# Mutating a minibinder against a BrnT family toxin

The target is a bacterial BrnT family toxin.

Target sequence: MKIDDFMWLPTIVEKLDSKHGVSPEEAEEVFFNKPRFLFVETGLHADEDVYSASGRTNSGRYMVVFFIRKESNTALIISARDMDRKERKRYERK

Starting binder sequence: MKRKYLELKPSEDKELEKVAAIEDEDERAKNFEKFQKKLKKEGSKLSDKEIEDAFIAYMGIDKY

Predicted structure:
């Protein structure tokens, strides 16, 4: 999977800032720093399933980003947060 | 790399959030259809697909 374009709802930008201290830039960086993609669940429409991207920001922050895969290598971002301990262990194990 | 914001007017954001929170799937779909037609009639710059993408984002906003 390759993601290189992003769609944002401004309300989600505000939520990530206030609740997790995450900027759009940080969430997007995960996709360019050896991301590991996982299927999370089926979405409401066919071909709009939810995935996660686990990776690191440019500053080294360990993050998981939840998104809907759209056409043209585009992610509709729905959430982003720091990895918990189990997630970080799994990510580092490869 | 391109970043796109799905921008709605404040009143439109409030209405869409309410629609996305409807628990009954059939009622939710019906109300979303009405919302989408209303925005297009009012001259929204967002396409039908972009309005739907905003709707989907609102449905997922507190889930993950």
């Amino acid at each position: 999977m390759k993601i290189d374009d992003f769609m944002w709802l401004p309300t989600i930008v505000e939520k990530l800032d206030s609740k997790h201290g995450v900027s759009p830039e940080e969430a997007e960086e995960v996709f360019f720093n050896k991301p590991r993609f996982l299927f999370v669940e089926t979405g409401l429409h066919a071909d709009e399933d939810v995935y996660s991207a686990s990776g690191r920001t440019n500053s080294g922050r360990y993050m998981v980003v939840f998104f809907i895969r759209k056409e043209s290598n585009t992610a509709l971002i729905i959430s982003a947060r720091d990895m918990d301990r189990k997630e970080r262990k799994r990510y580092e194990r490869k | 790399m391109k970043r796109k914001y799905l921008e709605l007017k404040p009143s439109e954001d409030k209405e869409l959030e309410k629609v996305a929170a409807i628990e009954d799937e059939d009622e939710r779909a019906k109300n979303f259809e009405k919302f989408q037609k209303k925005l297009k009639k009012e001259g929204s710059k967002l396409s039908d697909k972009e309005i739907e993408d905003a709707f989907i984002a609102y449905m997922g906003i507190d889930k993950y």

All structures and binding outcomes described here are computed predictions, not measurements.

1. With Ala54→Pro, the binder is predicted to bind less avidly than the starting design. Ala54, in the binder's third helix, only grazes target Leu9. Proline packs against that leucine, but binder Ala57 loses its own contact with it. Proline lacks the amide hydrogen a helix needs, so local distortion is the likely cost.

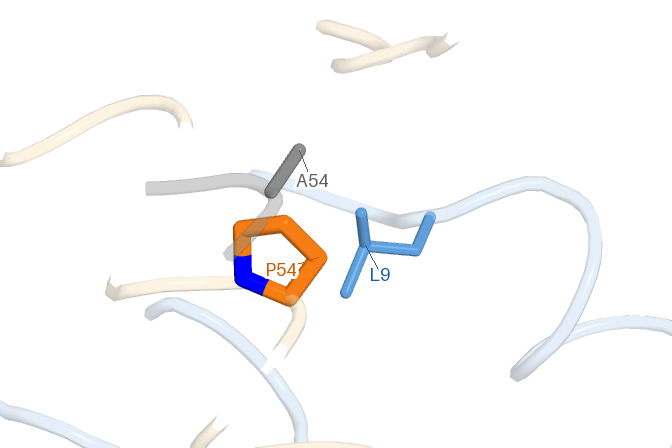
Ala54→Pro beside target Leu9, with the old side chain gray, the new one orange and the target blue. Dashes in these pictures mark polar contacts in a single prediction; the description keeps to bonds found in a majority of the models.

2. For the Arg3→Tyr mutant, predicted binding is greatly diminished. From the binder's strand, Arg3 lies against target Trp8 and Pro24 and forms salt bridges with target Glu25 and Glu28. Tyrosine keeps much of the packing but neither bridge, and binder Lys2 loses its backbone hydrogen bonds to the target. This acidic patch appears to need a positive partner.

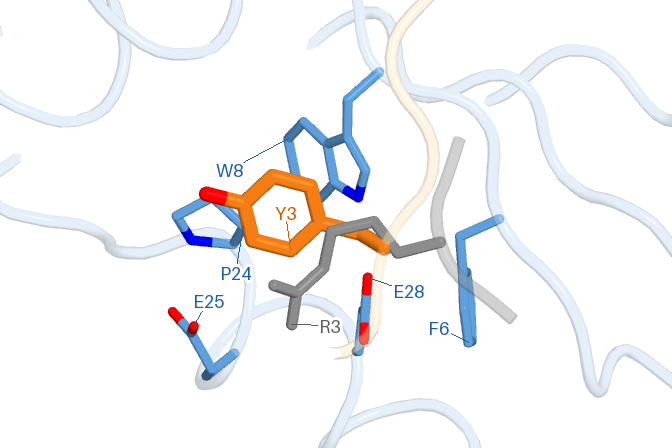
Arg3→Tyr with target Phe6, Trp8, Pro24, Glu25 and Glu28.

3. Here's what Leu6→Ala does to this binder: it sharply lowers computed affinity. This loop residue just past the strand keeps its backbone hydrogen bond to target Trp8, but alanine no longer reaches target Met7. Binder Asp53 also leaves that methionine, and the third helix's contacts with target Leu9 shift, so leucine's bulk may help seat the helix beside the strand.

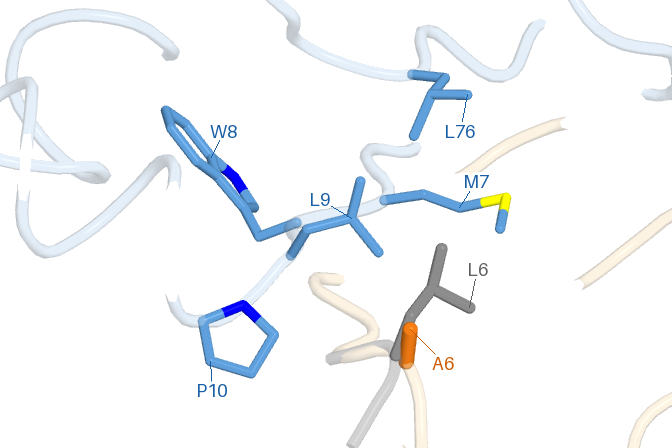
Leu6→Ala with target Met7, Trp8, Leu9, Pro10 and Leu76.

4. Introduced into this binder, Ala57→Gly is a predicted setback for binding. The alanine methyl, on the third helix, rests against target Leu9, whereas glycine only skims the hydrophobic patch of target Leu9, Ile12, Leu76 and Ile78. Poorer packing and a more flexible helix could both contribute.

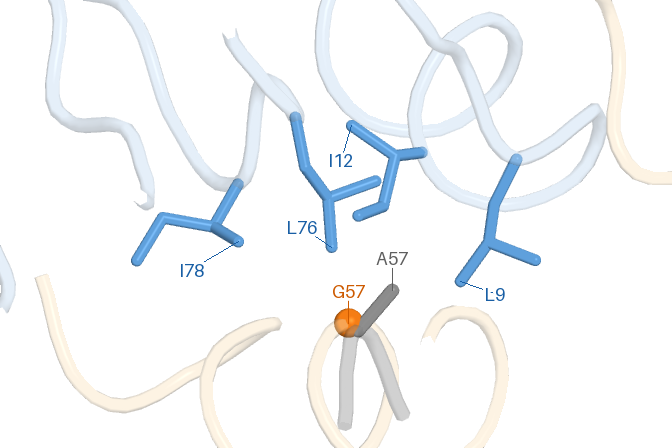
Ala57→Gly with target Leu9, Ile12, Leu76 and Ile78.

5. Following Lys2→Phe, the binder is expected to bind far less tightly. This strand position keeps its backbone hydrogen bonds to target Asp5 and Phe6, and the ring even adds packing on the aspartate. Those contacts don't explain the drop, though removing a positive charge near an acidic residue may matter.

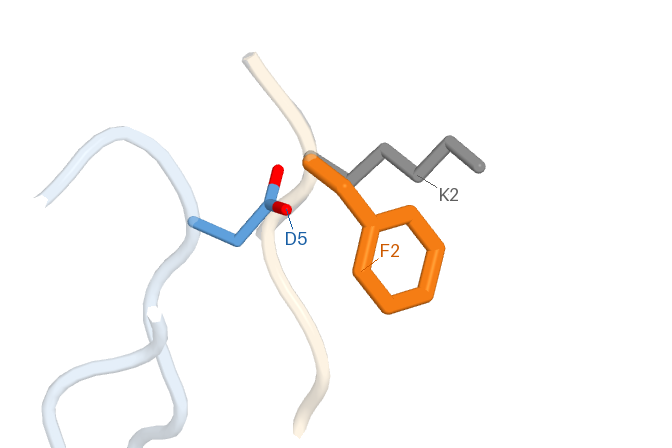
Lys2→Phe beside target Asp5.

6. With Glu7→His, the modelled binder holds the target much less avidly. Either side chain at this loop position merely brushes target Pro10. Farther off, binder Arg3 loses packing on target Glu25 and binder Ile61 loses its backbone hydrogen bond to target Lys15, but nothing local accounts for so large an effect.

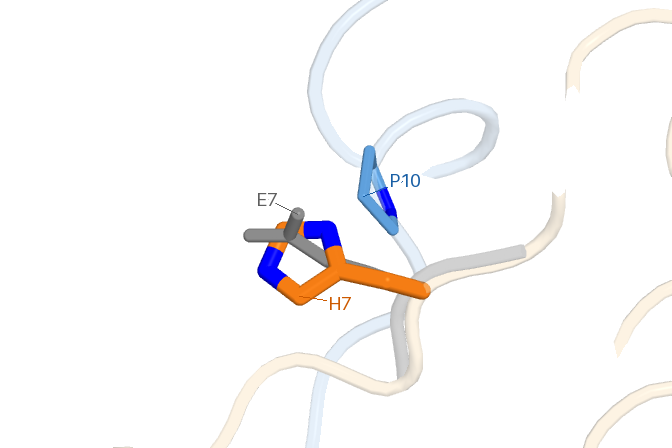
Glu7→His beside target Pro10.

7. In the Arg3→Lys mutant, computed binding is greatly diminished. Lysine retains the salt bridges to target Glu25 and Glu28 and still lies on target Trp8, but no longer packs against target Pro24 or either glutamate. Taken with the tyrosine variant, this suggests that the site needs both the charge and the broad, flat guanidinium group of arginine.

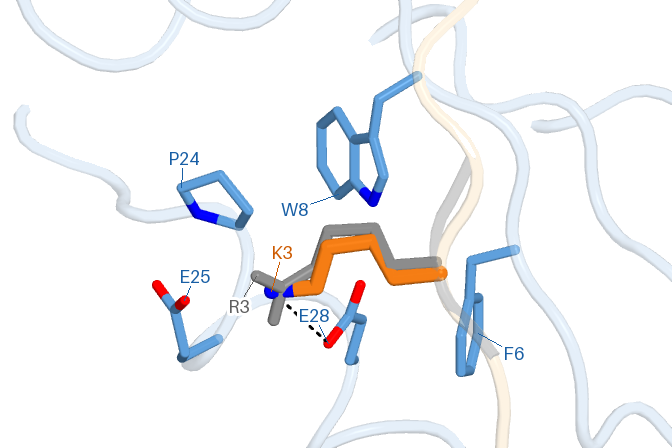
Arg3→Lys with target Phe6, Trp8, Pro24, Glu25 and Glu28.

8. What Tyr5→Thr does is lower predicted affinity by a wide margin. The tyrosine ring extends from the binder's strand onto target Trp8, while threonine touches target Pro10 instead. Threonine generally suits a strand, so the loss of aromatic packing is a likelier cause than backbone preference.

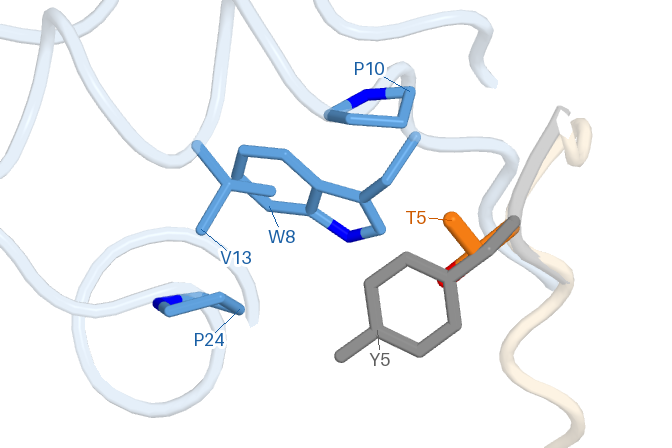
Tyr5→Thr with target Trp8, Pro10, Val13 and Pro24.

9. Introduced into the third helix, Glu52→Gly is a major setback for modelled binding. The glutamate packs against target His45 and hydrogen-bonds to it, whereas glycine makes no lasting contact with the target. The variant probably pays for losing that anchor and for loosening the helix.

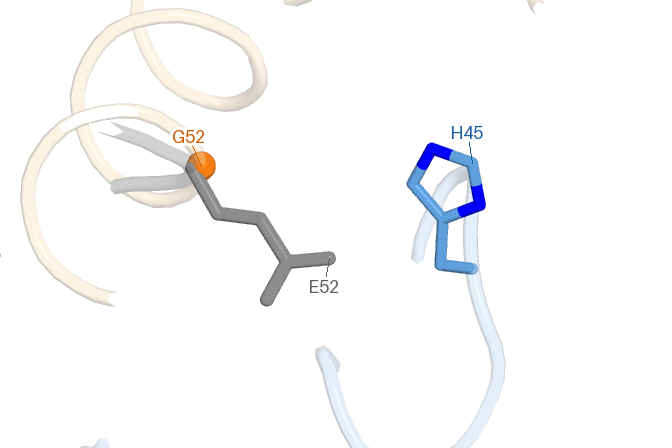
Glu52→Gly beside target His45.

10. Following Met59→Phe, the binder is predicted to bind much less tightly. Methionine reaches from the third helix to target Leu44, but phenylalanine finds no stable partner on the target. Binder Ile61 and Asp62 also lose their polar contacts with target Lys15, suggesting that the rigid ring disturbs the binder's C-terminal end.

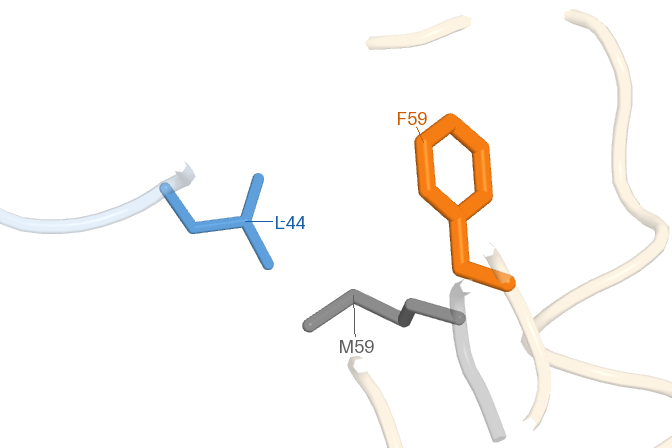
Met59→Phe beside target Leu44.

11. With Lys4→Arg, the binder is expected to bind far less avidly. The charge is unchanged, as are this strand residue's backbone hydrogen bonds to target Phe6 and Trp8. Contacts elsewhere shift both ways: target Lys15, for example, loses binder Ile61's hydrogen bond and gains a salt bridge to binder Glu17. None clearly explains the result, and the starting design remains the running best.

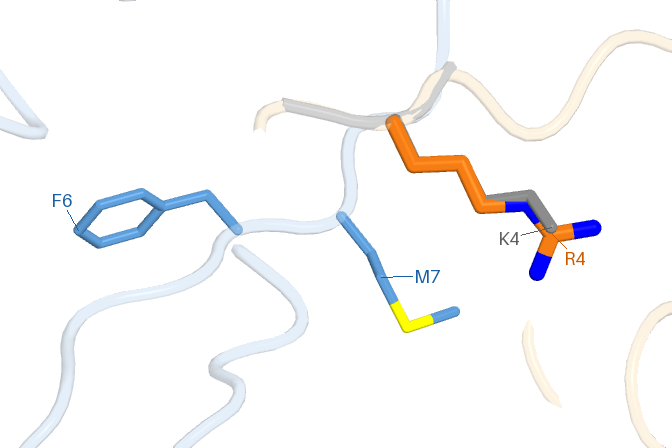
Lys4→Arg with target Phe6 and Met7.

12. For the Glu52→Arg mutant, predicted binding is enhanced. Arginine preserves the hydrogen bond to target His45 and adds a salt bridge to target Glu48, which no longer sits close to the like charge of binder Asp53. Binder Lys49 also pairs with target Glu71. The third helix seems better matched to this acidic surface, and the variant becomes the running best.

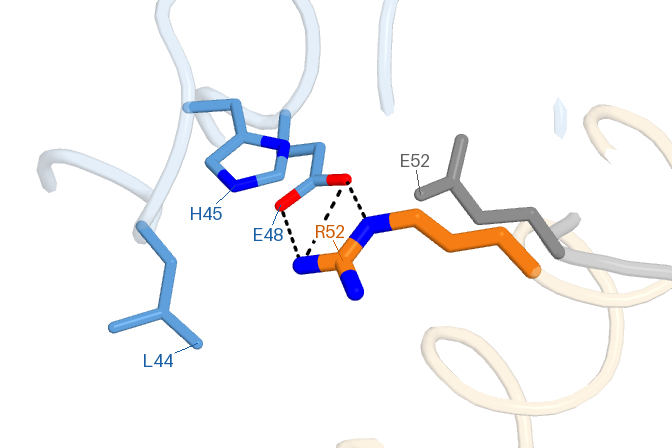
Glu52→Arg with target Leu44, His45 and Glu48.

13. Here's what Asp53→Asn does to the running best: it raises computed affinity. The aspartate, on the third helix, packs against target Met7 and forms a salt bridge with target Lys70. Asparagine hydrogen-bonds to that lysine and rests on target Leu76 instead. Meanwhile binder Tyr5 gains contact with target Val13, and binder Leu6 leaves target Met7. A neutral amide may satisfy the lysine without bringing negative charge near the target's carboxylates. Asn53 is carried forward with Arg52.

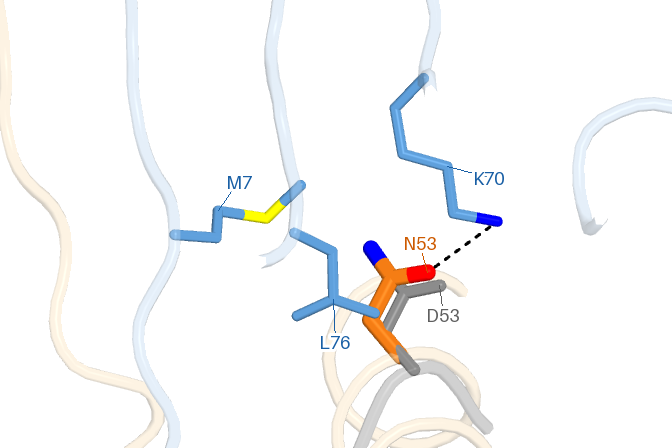
Asp53→Asn with target Met7, Lys70 and Leu76.

14. Introduced at the end of the third helix, Ile61→Met is a neutral change for predicted binding. Both residues pack against target Thr11 and Ile12 and make a backbone hydrogen bond to target Lys15. Methionine also leans on that lysine, to no evident benefit. The site seems to accept either hydrophobic shape, and the running best keeps isoleucine.

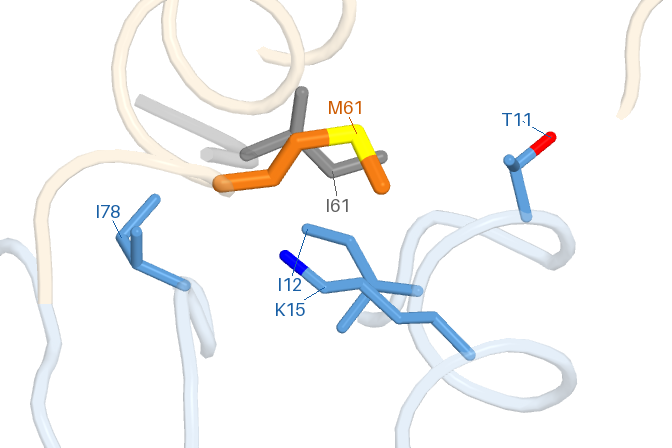
Ile61→Met with target Thr11, Ile12, Lys15 and Ile78.

15. Following Asn53→Arg, the binder is expected to bind far less tightly than the running best. Arginine gains salt bridges to target Asp47 and Glu71, but replaces the hydrogen bond to target Lys70 with a close approach of positive charges. Binder Lys49 also loses its bridge to target Glu71. Repulsion and competition for the same partner plausibly outweigh the new pairs.

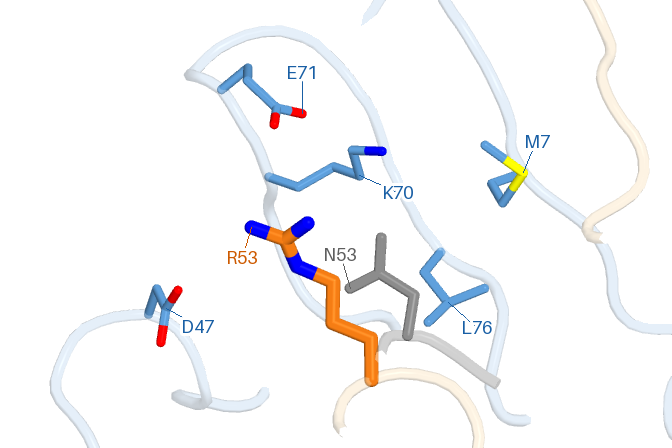
Asn53→Arg with target Met7, Asp47, Lys70, Glu71 and Leu76.

16. With Tyr58→Phe, the modelled binder holds the target about as before. The ring, on the third helix, still covers target Leu9 and Thr11. Its hydrogen bond to the threonine disappears, while binder Asp13 picks one up. The hydroxyl therefore looks dispensable, though with nothing gained the tyrosine stays.

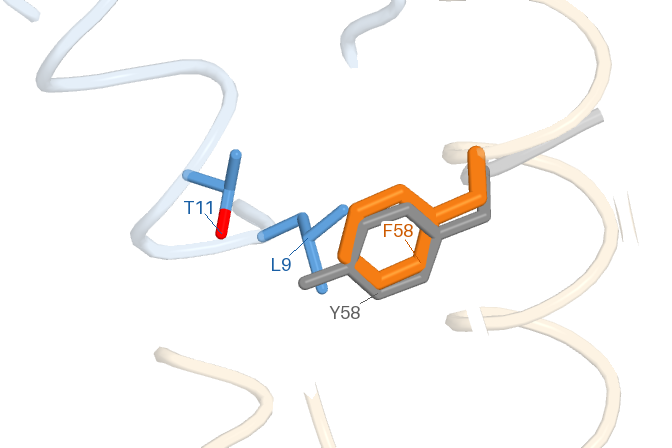
Tyr58→Phe with target Leu9 and Thr11.

17. In the Met1→Gln mutant, predicted binding is essentially preserved. The binder's N-terminal methionine touches target Phe6 and Phe32, and glutamine keeps only the latter contact. The lost packing apparently contributes little at this chain end. The running best is unchanged.

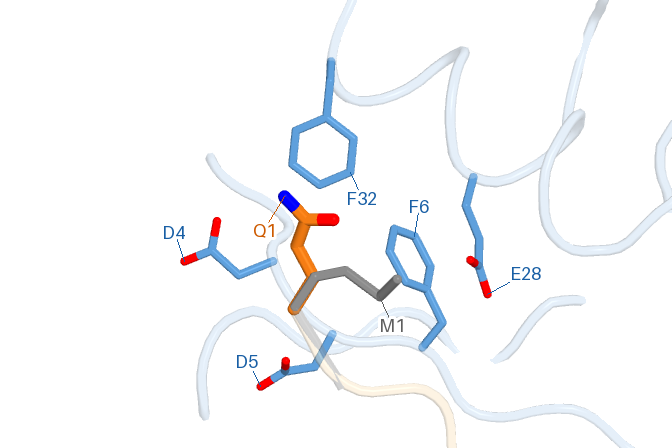
Met1→Gln with target Asp4, Asp5, Phe6, Glu28 and Phe32.

18. What Tyr64→Glu does is lower computed affinity. The binder's last residue packs against target Val50, Phe66 and Ile78 and hydrogen-bonds to target Glu41. Glutamate trades these for a salt bridge to target Lys19, hydrogen bonds to target His20 and Ser79, and a backbone hydrogen bond with target Arg81. These polar contacts, which compete with water, seem a poor substitute for covering the hydrophobic patch.

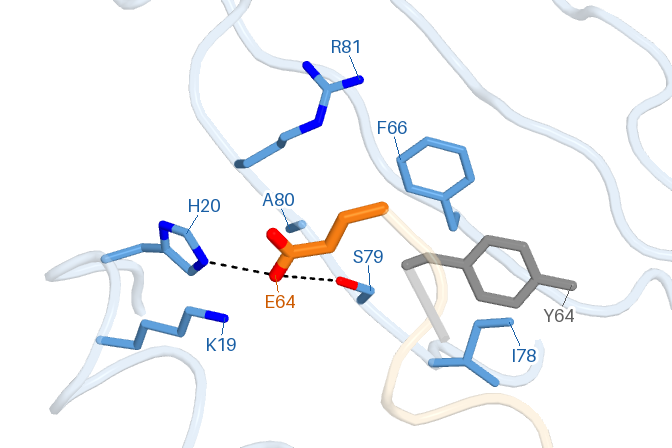
Tyr64→Glu with target Lys19, His20, Phe66, Ile78, Ser79 and Arg81.

19. Introduced into the binder's strand, Tyr5→Phe is a neutral change for modelled binding. Either ring packs against target Trp8 and Val13. Alongside the threonine variant, this points to the ring, rather than the hydroxyl, as the useful part. The mutation is not carried forward.

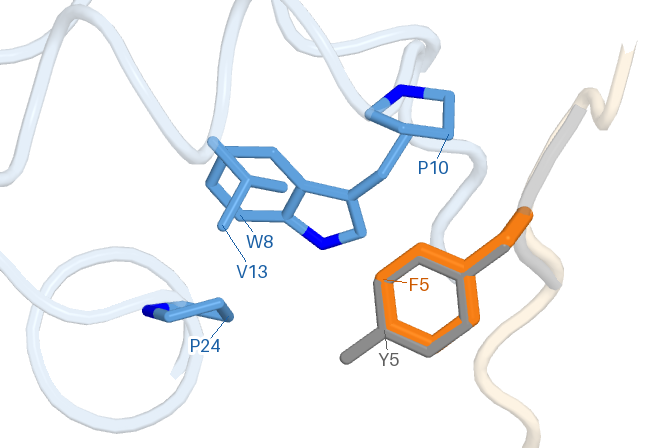
Tyr5→Phe with target Trp8, Pro10, Val13 and Pro24.

The best design overall is Glu52→Arg/Asp53→Asn. It is predicted to bind far better than the starting design, and its interface is modelled with confidence.

Final binder sequence: MKRKYLELKPSEDKELEKVAAIEDEDERAKNFEKFQKKLKKEGSKLSDKEIRNAFIAYMGIDKY

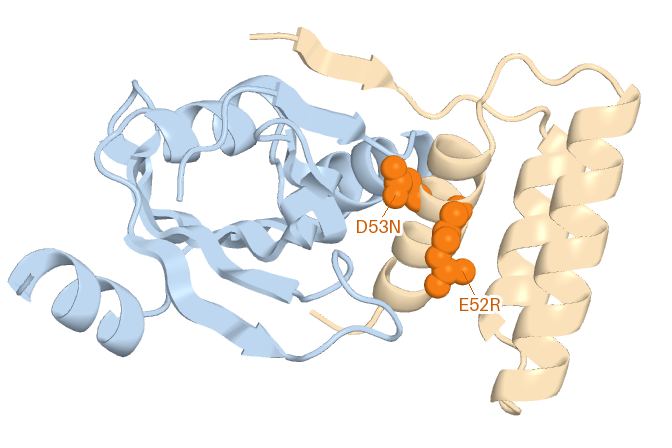
The final complex, with the target pale blue, the binder pale orange and the side chains changed by Glu52→Arg/Asp53→Asn as orange spheres.

Against this target, the predictions favor a binder that pairs its N-terminal backbone with the target's strand from Asp5 to Trp8 and lays a helix alongside. On the binder's strand, they favor arginine at position 3, facing target Glu25 and Glu28, and an aromatic ring at 5 against target Trp8, followed by leucine at 6. On the helix, the predicted gains come from charge matching: arginine at 52 for target His45 and Glu48, and neutral asparagine at 53 for target Lys70. The favored hydrophobic contacts come from binder Ala57 and a ring at 58 over target Leu9, isoleucine or methionine at 61 against target Ile12, and binder Tyr64 on target Val50, Phe66 and Ile78.

The predictions tolerate glutamine at binder position 1 and loss of the hydroxyl at 5 or 58. They disfavor proline or glycine at the helical sites tried, arginine at 53, phenylalanine at 59 and glutamate at 64, even where new salt bridges form. They also favor keeping binder Lys2, Lys4 and Glu7, where the one replacement tried at each is costly for reasons the contacts leave unclear.